Engineer: The target is a DUF2703 domain-containing protein from a Deltaproteobacteria bacterium, possibly just one domain of it. Where is the site?

Analyst: It spans strands, short helical stretches and loops, mixing hydrophobic and charged side chains. Every structure and outcome here is computed, and no binding has been measured.

Engineer: The target sequence is: MRKILVEYLRLEKEGNTCSRCASSEDVVKRVVREFSEENPGVEIELKEIPLDEKRIGESNTLRINGKDIKEILKTGEEIKTLCVSGCDMIGGTMYCNSFVYKGKVVDSLPEEMLREALRLVIDKA

The starting nanobody is: QVQLQESGGGLVQAGGSLRLSCAASGTTFSRNDFGWYRQAPGKERELVAGIETGGGTGYADSVKSRFTISRDNAKNTVYLQMNSLKPEDTAVYYCAAEDLDYKGTLYWGQGTQVTVSS

Numbering is sequential along each chain, with no antibody scheme. What does alanine in place of the binder's Gly58 do?

Analyst: This CDR2 glycine only grazes the target's Val84, Ser85 and Asp88. With alanine, predicted affinity is far lower, and no reliable pose emerges. There may be no room for a side chain, or the backbone may need glycine's flexibility.

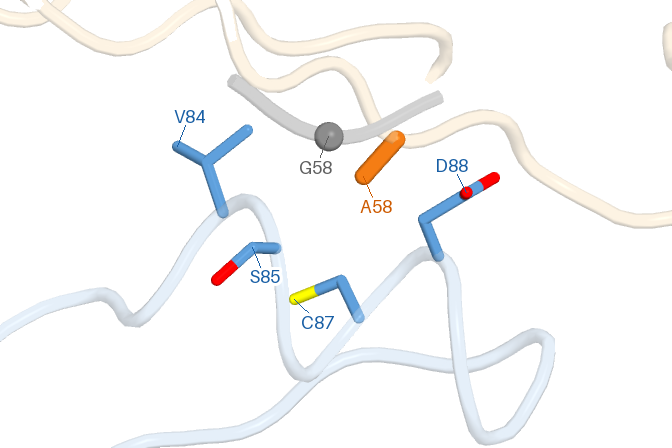
Alanine in place of Gly58, with the old side chain gray, the new one orange and target residues Val84, Ser85 and Asp88 blue. In every panel, a dashed line is a polar contact in that particular model; only those that persist from model to model count as bonds in the text.

Engineer: What about histidine in place of Asp33, in CDR1?

Analyst: The aspartate sits near another negative charge, the target's Asp107. Predicted binding is improved, making this the best design so far. His33 hydrogen-bonds to Asp107, probably turning a repulsion into an attraction.

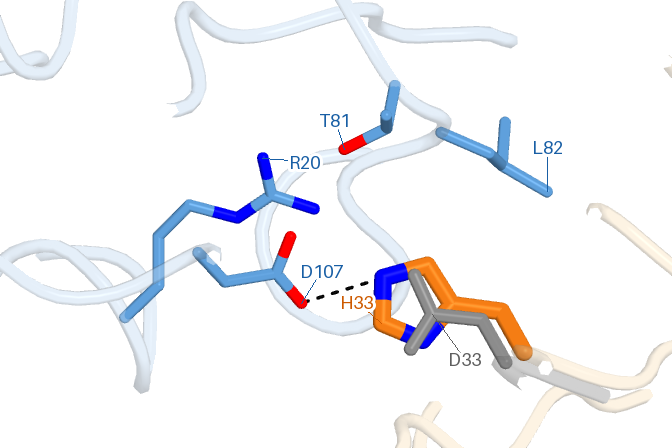
Histidine in place of Asp33, near target Arg20, Leu82 and Asp107.

Engineer: And tyrosine in place of that His33?

Analyst: Giving up the histidine and its bond to target Asp107 is predicted to impair binding severely. The complex becomes uncertain, perhaps because the larger ring cannot fit while bonding to the aspartate.

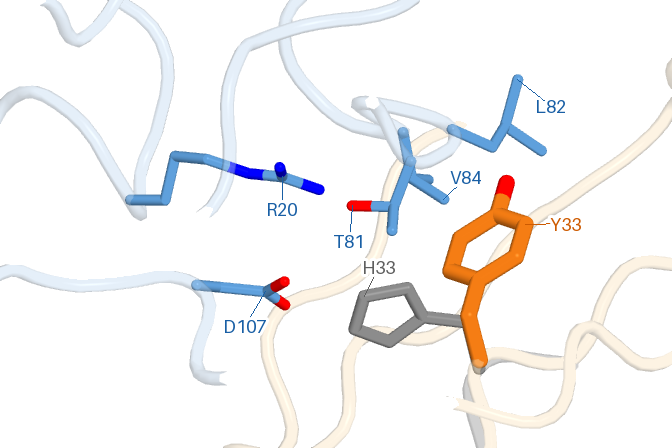
Tyrosine in place of His33, overlaid on the earlier pose near target Leu82 and Asp107.

Engineer: Suppose we combine serine in place of Arg31, phenylalanine in place of Glu98 and threonine in place of Gly104.

Analyst: Arg31, in CDR1, hydrogen-bonds to the target's Val105 backbone, close to the positive target Lys104. In CDR3, Glu98 lies against target Thr81 and Leu82 and bonds to the latter's backbone, while Gly104 has no lasting contact. This variant is expected to be a much weaker binder, with no dependable placement. Lost backbone bonds could contribute, but no single replacement can be blamed.

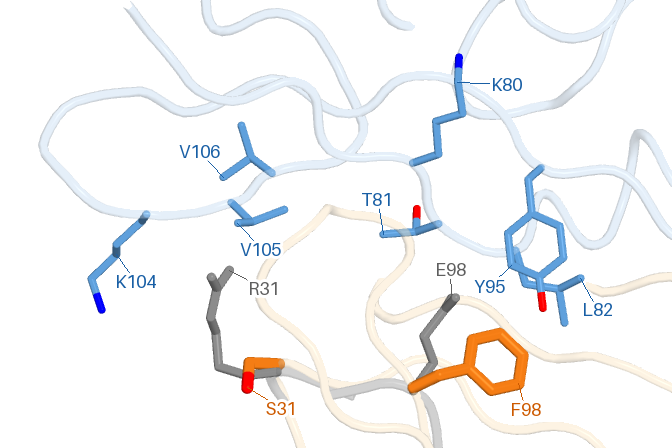
Phenylalanine in place of Glu98 and serine in place of Arg31, overlaid on the earlier pose near target Leu82 and Val105.

Engineer: What about just glutamine in place of Glu98, beside target Thr81 and Leu82?

Analyst: Predicted affinity is lower. Gln98 bonds to the target backbone at both Lys80 and Leu82 and still touches Thr81, and the binder's Tyr37 gains a hydrogen bond to target Tyr95. Packing against Leu82 is lost, but the contacts don't clearly explain the decline.

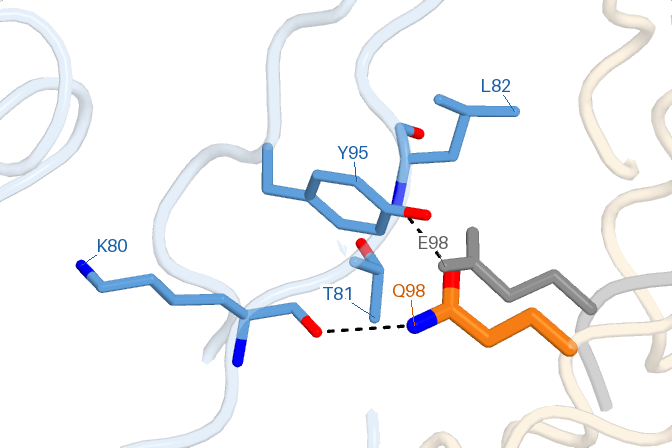
Glutamine in place of Glu98, with target Lys80, Thr81 and Leu82.

Engineer: How does lysine in place of Arg31 fare with proline in place of both Thr57 and Gly58?

Analyst: Arg31 holds the target's Val105 backbone, and the two CDR2 residues brush target Val84 and Asp88. Predicted binding is greatly reduced, and the pose is unresolved. Consecutive prolines may distort CDR2, though the lysine could also matter.

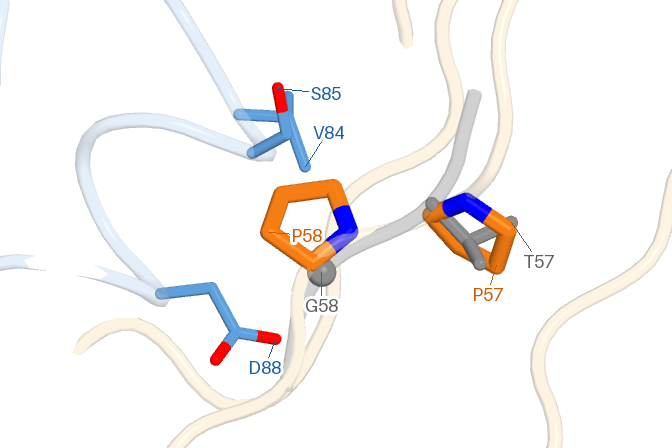
Proline in place of Thr57 and Gly58, overlaid on the earlier pose near target Val84, Ser85 and Asp88.

Engineer: What happens with methionine in place of the binder's Lys103?

Analyst: This CDR3 lysine rests against the target's Ile79 and Glu77, forming a salt bridge with the glutamate. The replacement is predicted to impair binding. Methionine touches target Ile79 and Val105, which apparently does not repay the lost charge pair.

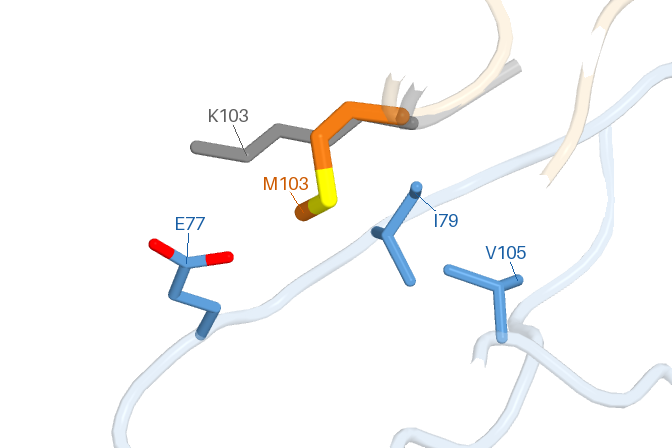
Methionine in place of Lys103, with target Glu77, Ile79 and Val105.

Engineer: And tyrosine in place of Arg31, which bonds to the target's Val105 backbone?

Analyst: Predicted affinity is far lower, with no trustworthy pose. A rigid ring probably cannot reach that backbone as the flexible arginine does.

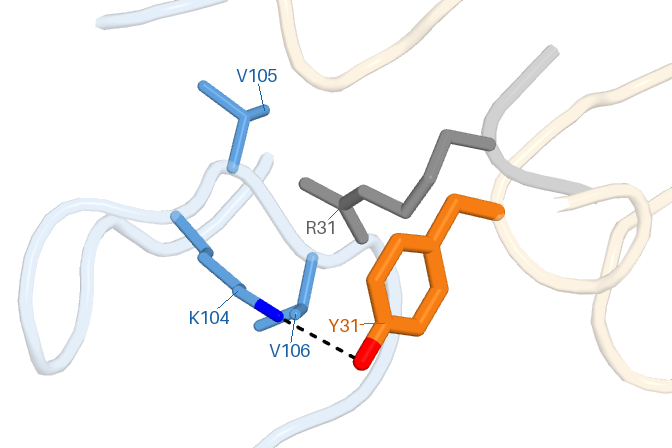
Tyrosine in place of Arg31, near target Lys104 and Val105.

Engineer: What about serine in place of that same Arg31, on its own?

Analyst: Predicted binding is reduced. Serine makes no lasting contact and is probably too short. Arginine's backbone bond seems to outweigh any repulsion from target Lys104.

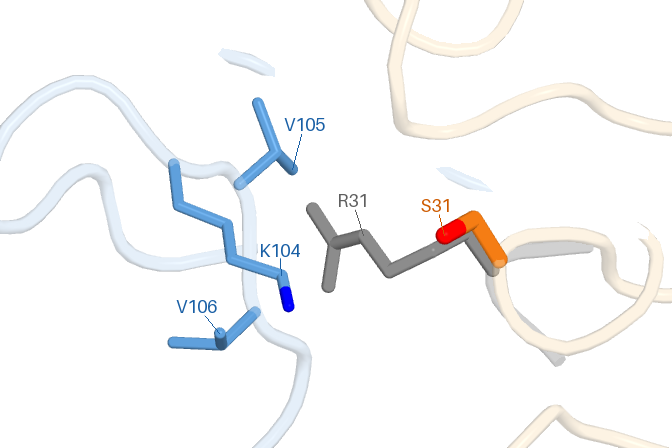
Serine in place of Arg31, near target Lys104 and Val105.

Engineer: In CDR3, what does phenylalanine in place of Leu100 do?

Analyst: The leucine nestles against the target's Thr81 and Val105. With phenylalanine, the nanobody is expected to be a far weaker binder, and its placement is uncertain. The ring may be too bulky here.

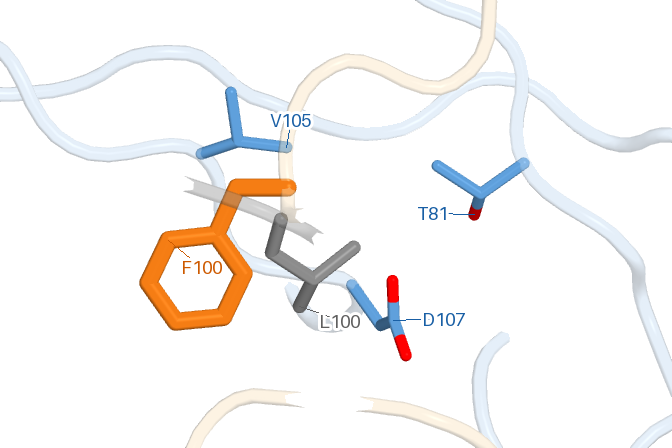
Phenylalanine in place of Leu100, overlaid on the earlier pose near target Thr81 and Val105.

Engineer: And methionine in place of Leu100, against those same two residues?

Analyst: Predicted affinity is lower. Methionine keeps both contacts, so those alone don't explain it. Its unbranched, mobile chain may fill the space less snugly.

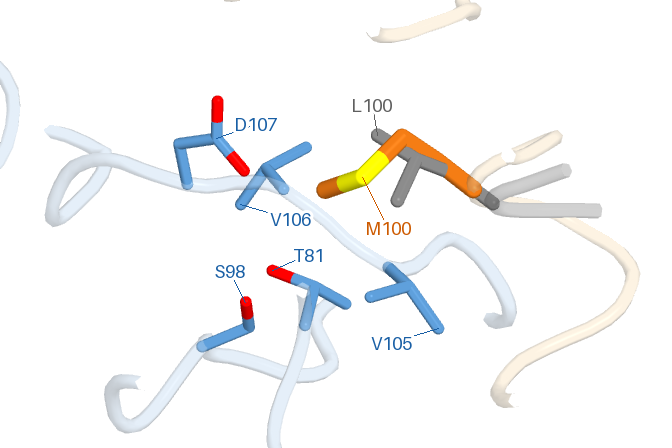
Methionine in place of Leu100, with target Thr81 and Val105.

Engineer: Consider valine in place of Arg31, lysine in place of Tyr59 and arginine in place of Glu98.

Analyst: Arg31 and Glu98 bond to the target backbone at Val105 and Leu82, while Tyr59, in CDR2, skims target Asp88. The combination is predicted to impair binding sharply, leaving no credible pose. Valine's side chain cannot hydrogen-bond and position 98 reverses charge, but the effects can't be separated.

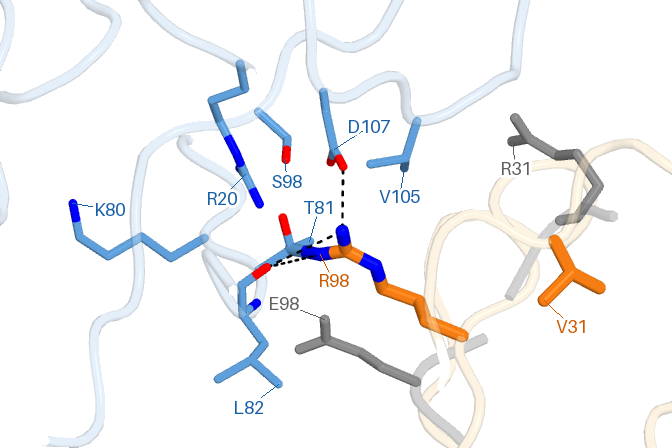
Arginine in place of Glu98 and valine in place of Arg31, near target Thr81, Leu82 and Val105.

Engineer: What about arginine in place of both Gly58 and Lys103, plus tyrosine in place of Leu106?

Analyst: Gly58 lightly touches target Val84 and Asp88, Lys103 pairs with target Glu77, and Leu106, in CDR3, just reaches target Tyr95. Predicted binding is much reduced, with no settled pose. Since even alanine is poorly tolerated at 58, arginine there is a plausible but unproven cause.

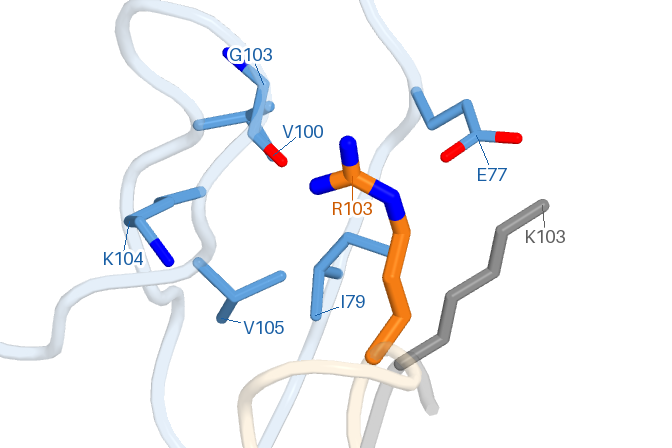
Arginine in place of Lys103, overlaid on the earlier pose near target Glu77 and Ile79.

Engineer: How about phenylalanine in place of His33, the partner of target Asp107?

Analyst: Predicted affinity is far lower, and the pose is unreliable. Phenylalanine has no hydrogen bond donor on its ring. Tyrosine has one and also fares badly, so histidine's compact size probably matters too.

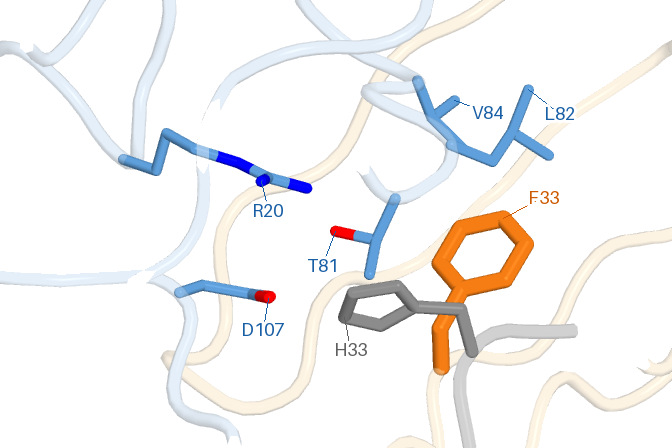
Phenylalanine in place of His33, near target Leu82 and Asp107.

Engineer: And valine in place of Leu100, by target Thr81 and Val105?

Analyst: That variant is expected to be a much weaker binder, again without a convincing pose. Valine may be too short. With phenylalanine and methionine also behind leucine, shape seems to count beyond hydrophobicity.

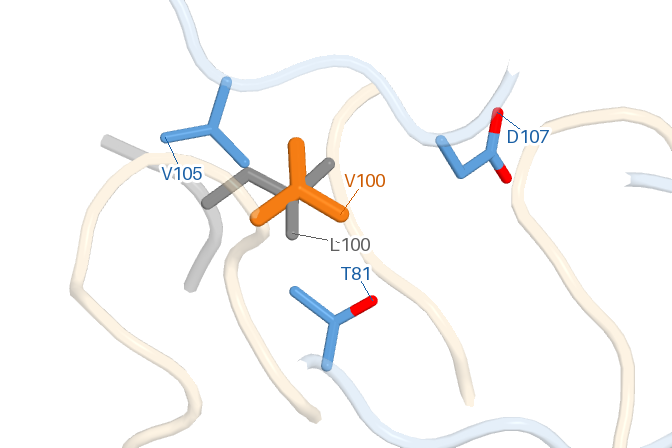
Valine in place of Leu100, near target Thr81 and Val105.

Engineer: Take asparagine in place of Gly56, glutamine in place of Glu98 and glutamate in place of Leu106.

Analyst: Gly56, in CDR2, and Leu106 have only glancing contact with target Ser19 and Tyr95 respectively, while Glu98 meets target Thr81 and Leu82. Together the replacements are predicted to improve binding, and all three enter the best design so far.

Asn56 hydrogen-bonds to Ser19, Gln98 bonds to the target's Lys80 and Leu82 backbone, and Glu106 both bonds to and lies against Tyr95. The binder's His33, Tyr37 and Leu47 also gain contacts with target Leu82, Tyr95 and Thr93 respectively. Gln98 alone is unfavorable, so the benefit probably comes from the other two or from the combination.

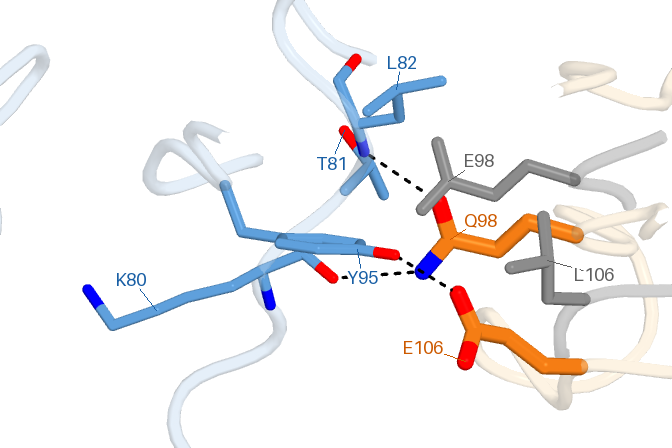
Glutamine in place of Glu98 and glutamate in place of Leu106, with target Lys80, Leu82 and Tyr95.

Engineer: On this background, what does methionine in place of Lys103 do?

Analyst: The lysine now touches target Ile79 without the Glu77 salt bridge. Predicted affinity is higher, and the replacement is kept. Met103 lies against target Ile79 and Val100, and the binder's Leu100 gains a backbone-to-backbone hydrogen bond with target Val105. With no charge pair left to lose, a nonpolar side chain likely suits this patch better.

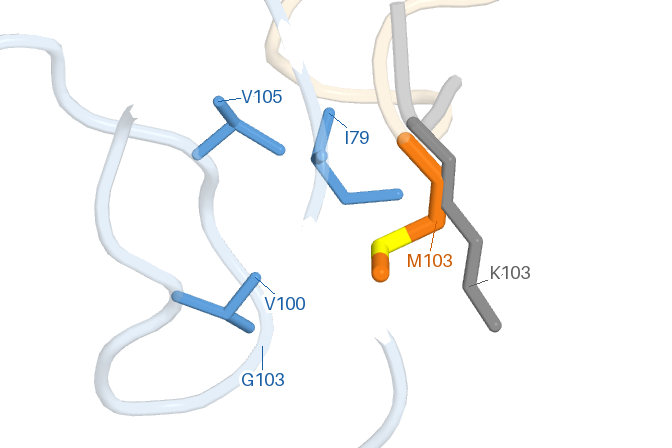
Methionine in place of Lys103, with target Ile79, Val100 and Val105.

Engineer: Which design comes out best overall?

Analyst: That last variant, carrying His33, Asn56, Gln98, Met103 and Glu106. Its interface is confidently modelled, and it is expected to be a far stronger binder than the start.

Its sequence is: QVQLQESGGGLVQAGGSLRLSCAASGTTFSRNHFGWYRQAPGKERELVAGIETGGNTGYADSVKSRFTISRDNAKNTVYLQMNSLKPEDTAVYYCAAQDLDYMGTEYWGQGTQVTVSS

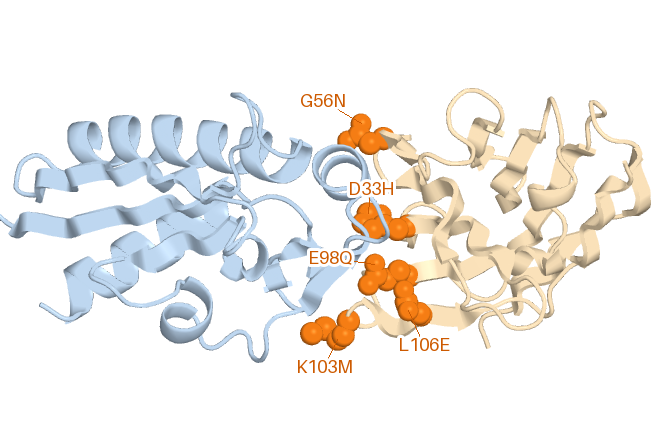
The final complex, with the target pale blue, the binder pale orange and side chains that differ from the start as orange spheres.

Engineer: So what does this target want from a binder?

Analyst: The predictions favor a compact hydrogen bond donor, histidine, at binder position 33 facing target Asp107, arginine at 31 reaching the target's Val105 backbone, and leucine at 100 against target Thr81 and Val105. They favor the polar trio Asn56, Gln98 and Glu106 as a set, bonding to target Ser19, the Lys80 and Leu82 backbone, and Tyr95. Binder position 103 suits lysine while it pairs with target Glu77, and methionine once that pairing is gone.

They disfavor a negative charge or a larger ring at binder position 33, tyrosine or serine at 31, reshaping Leu100, and even a small side chain in place of Gly58.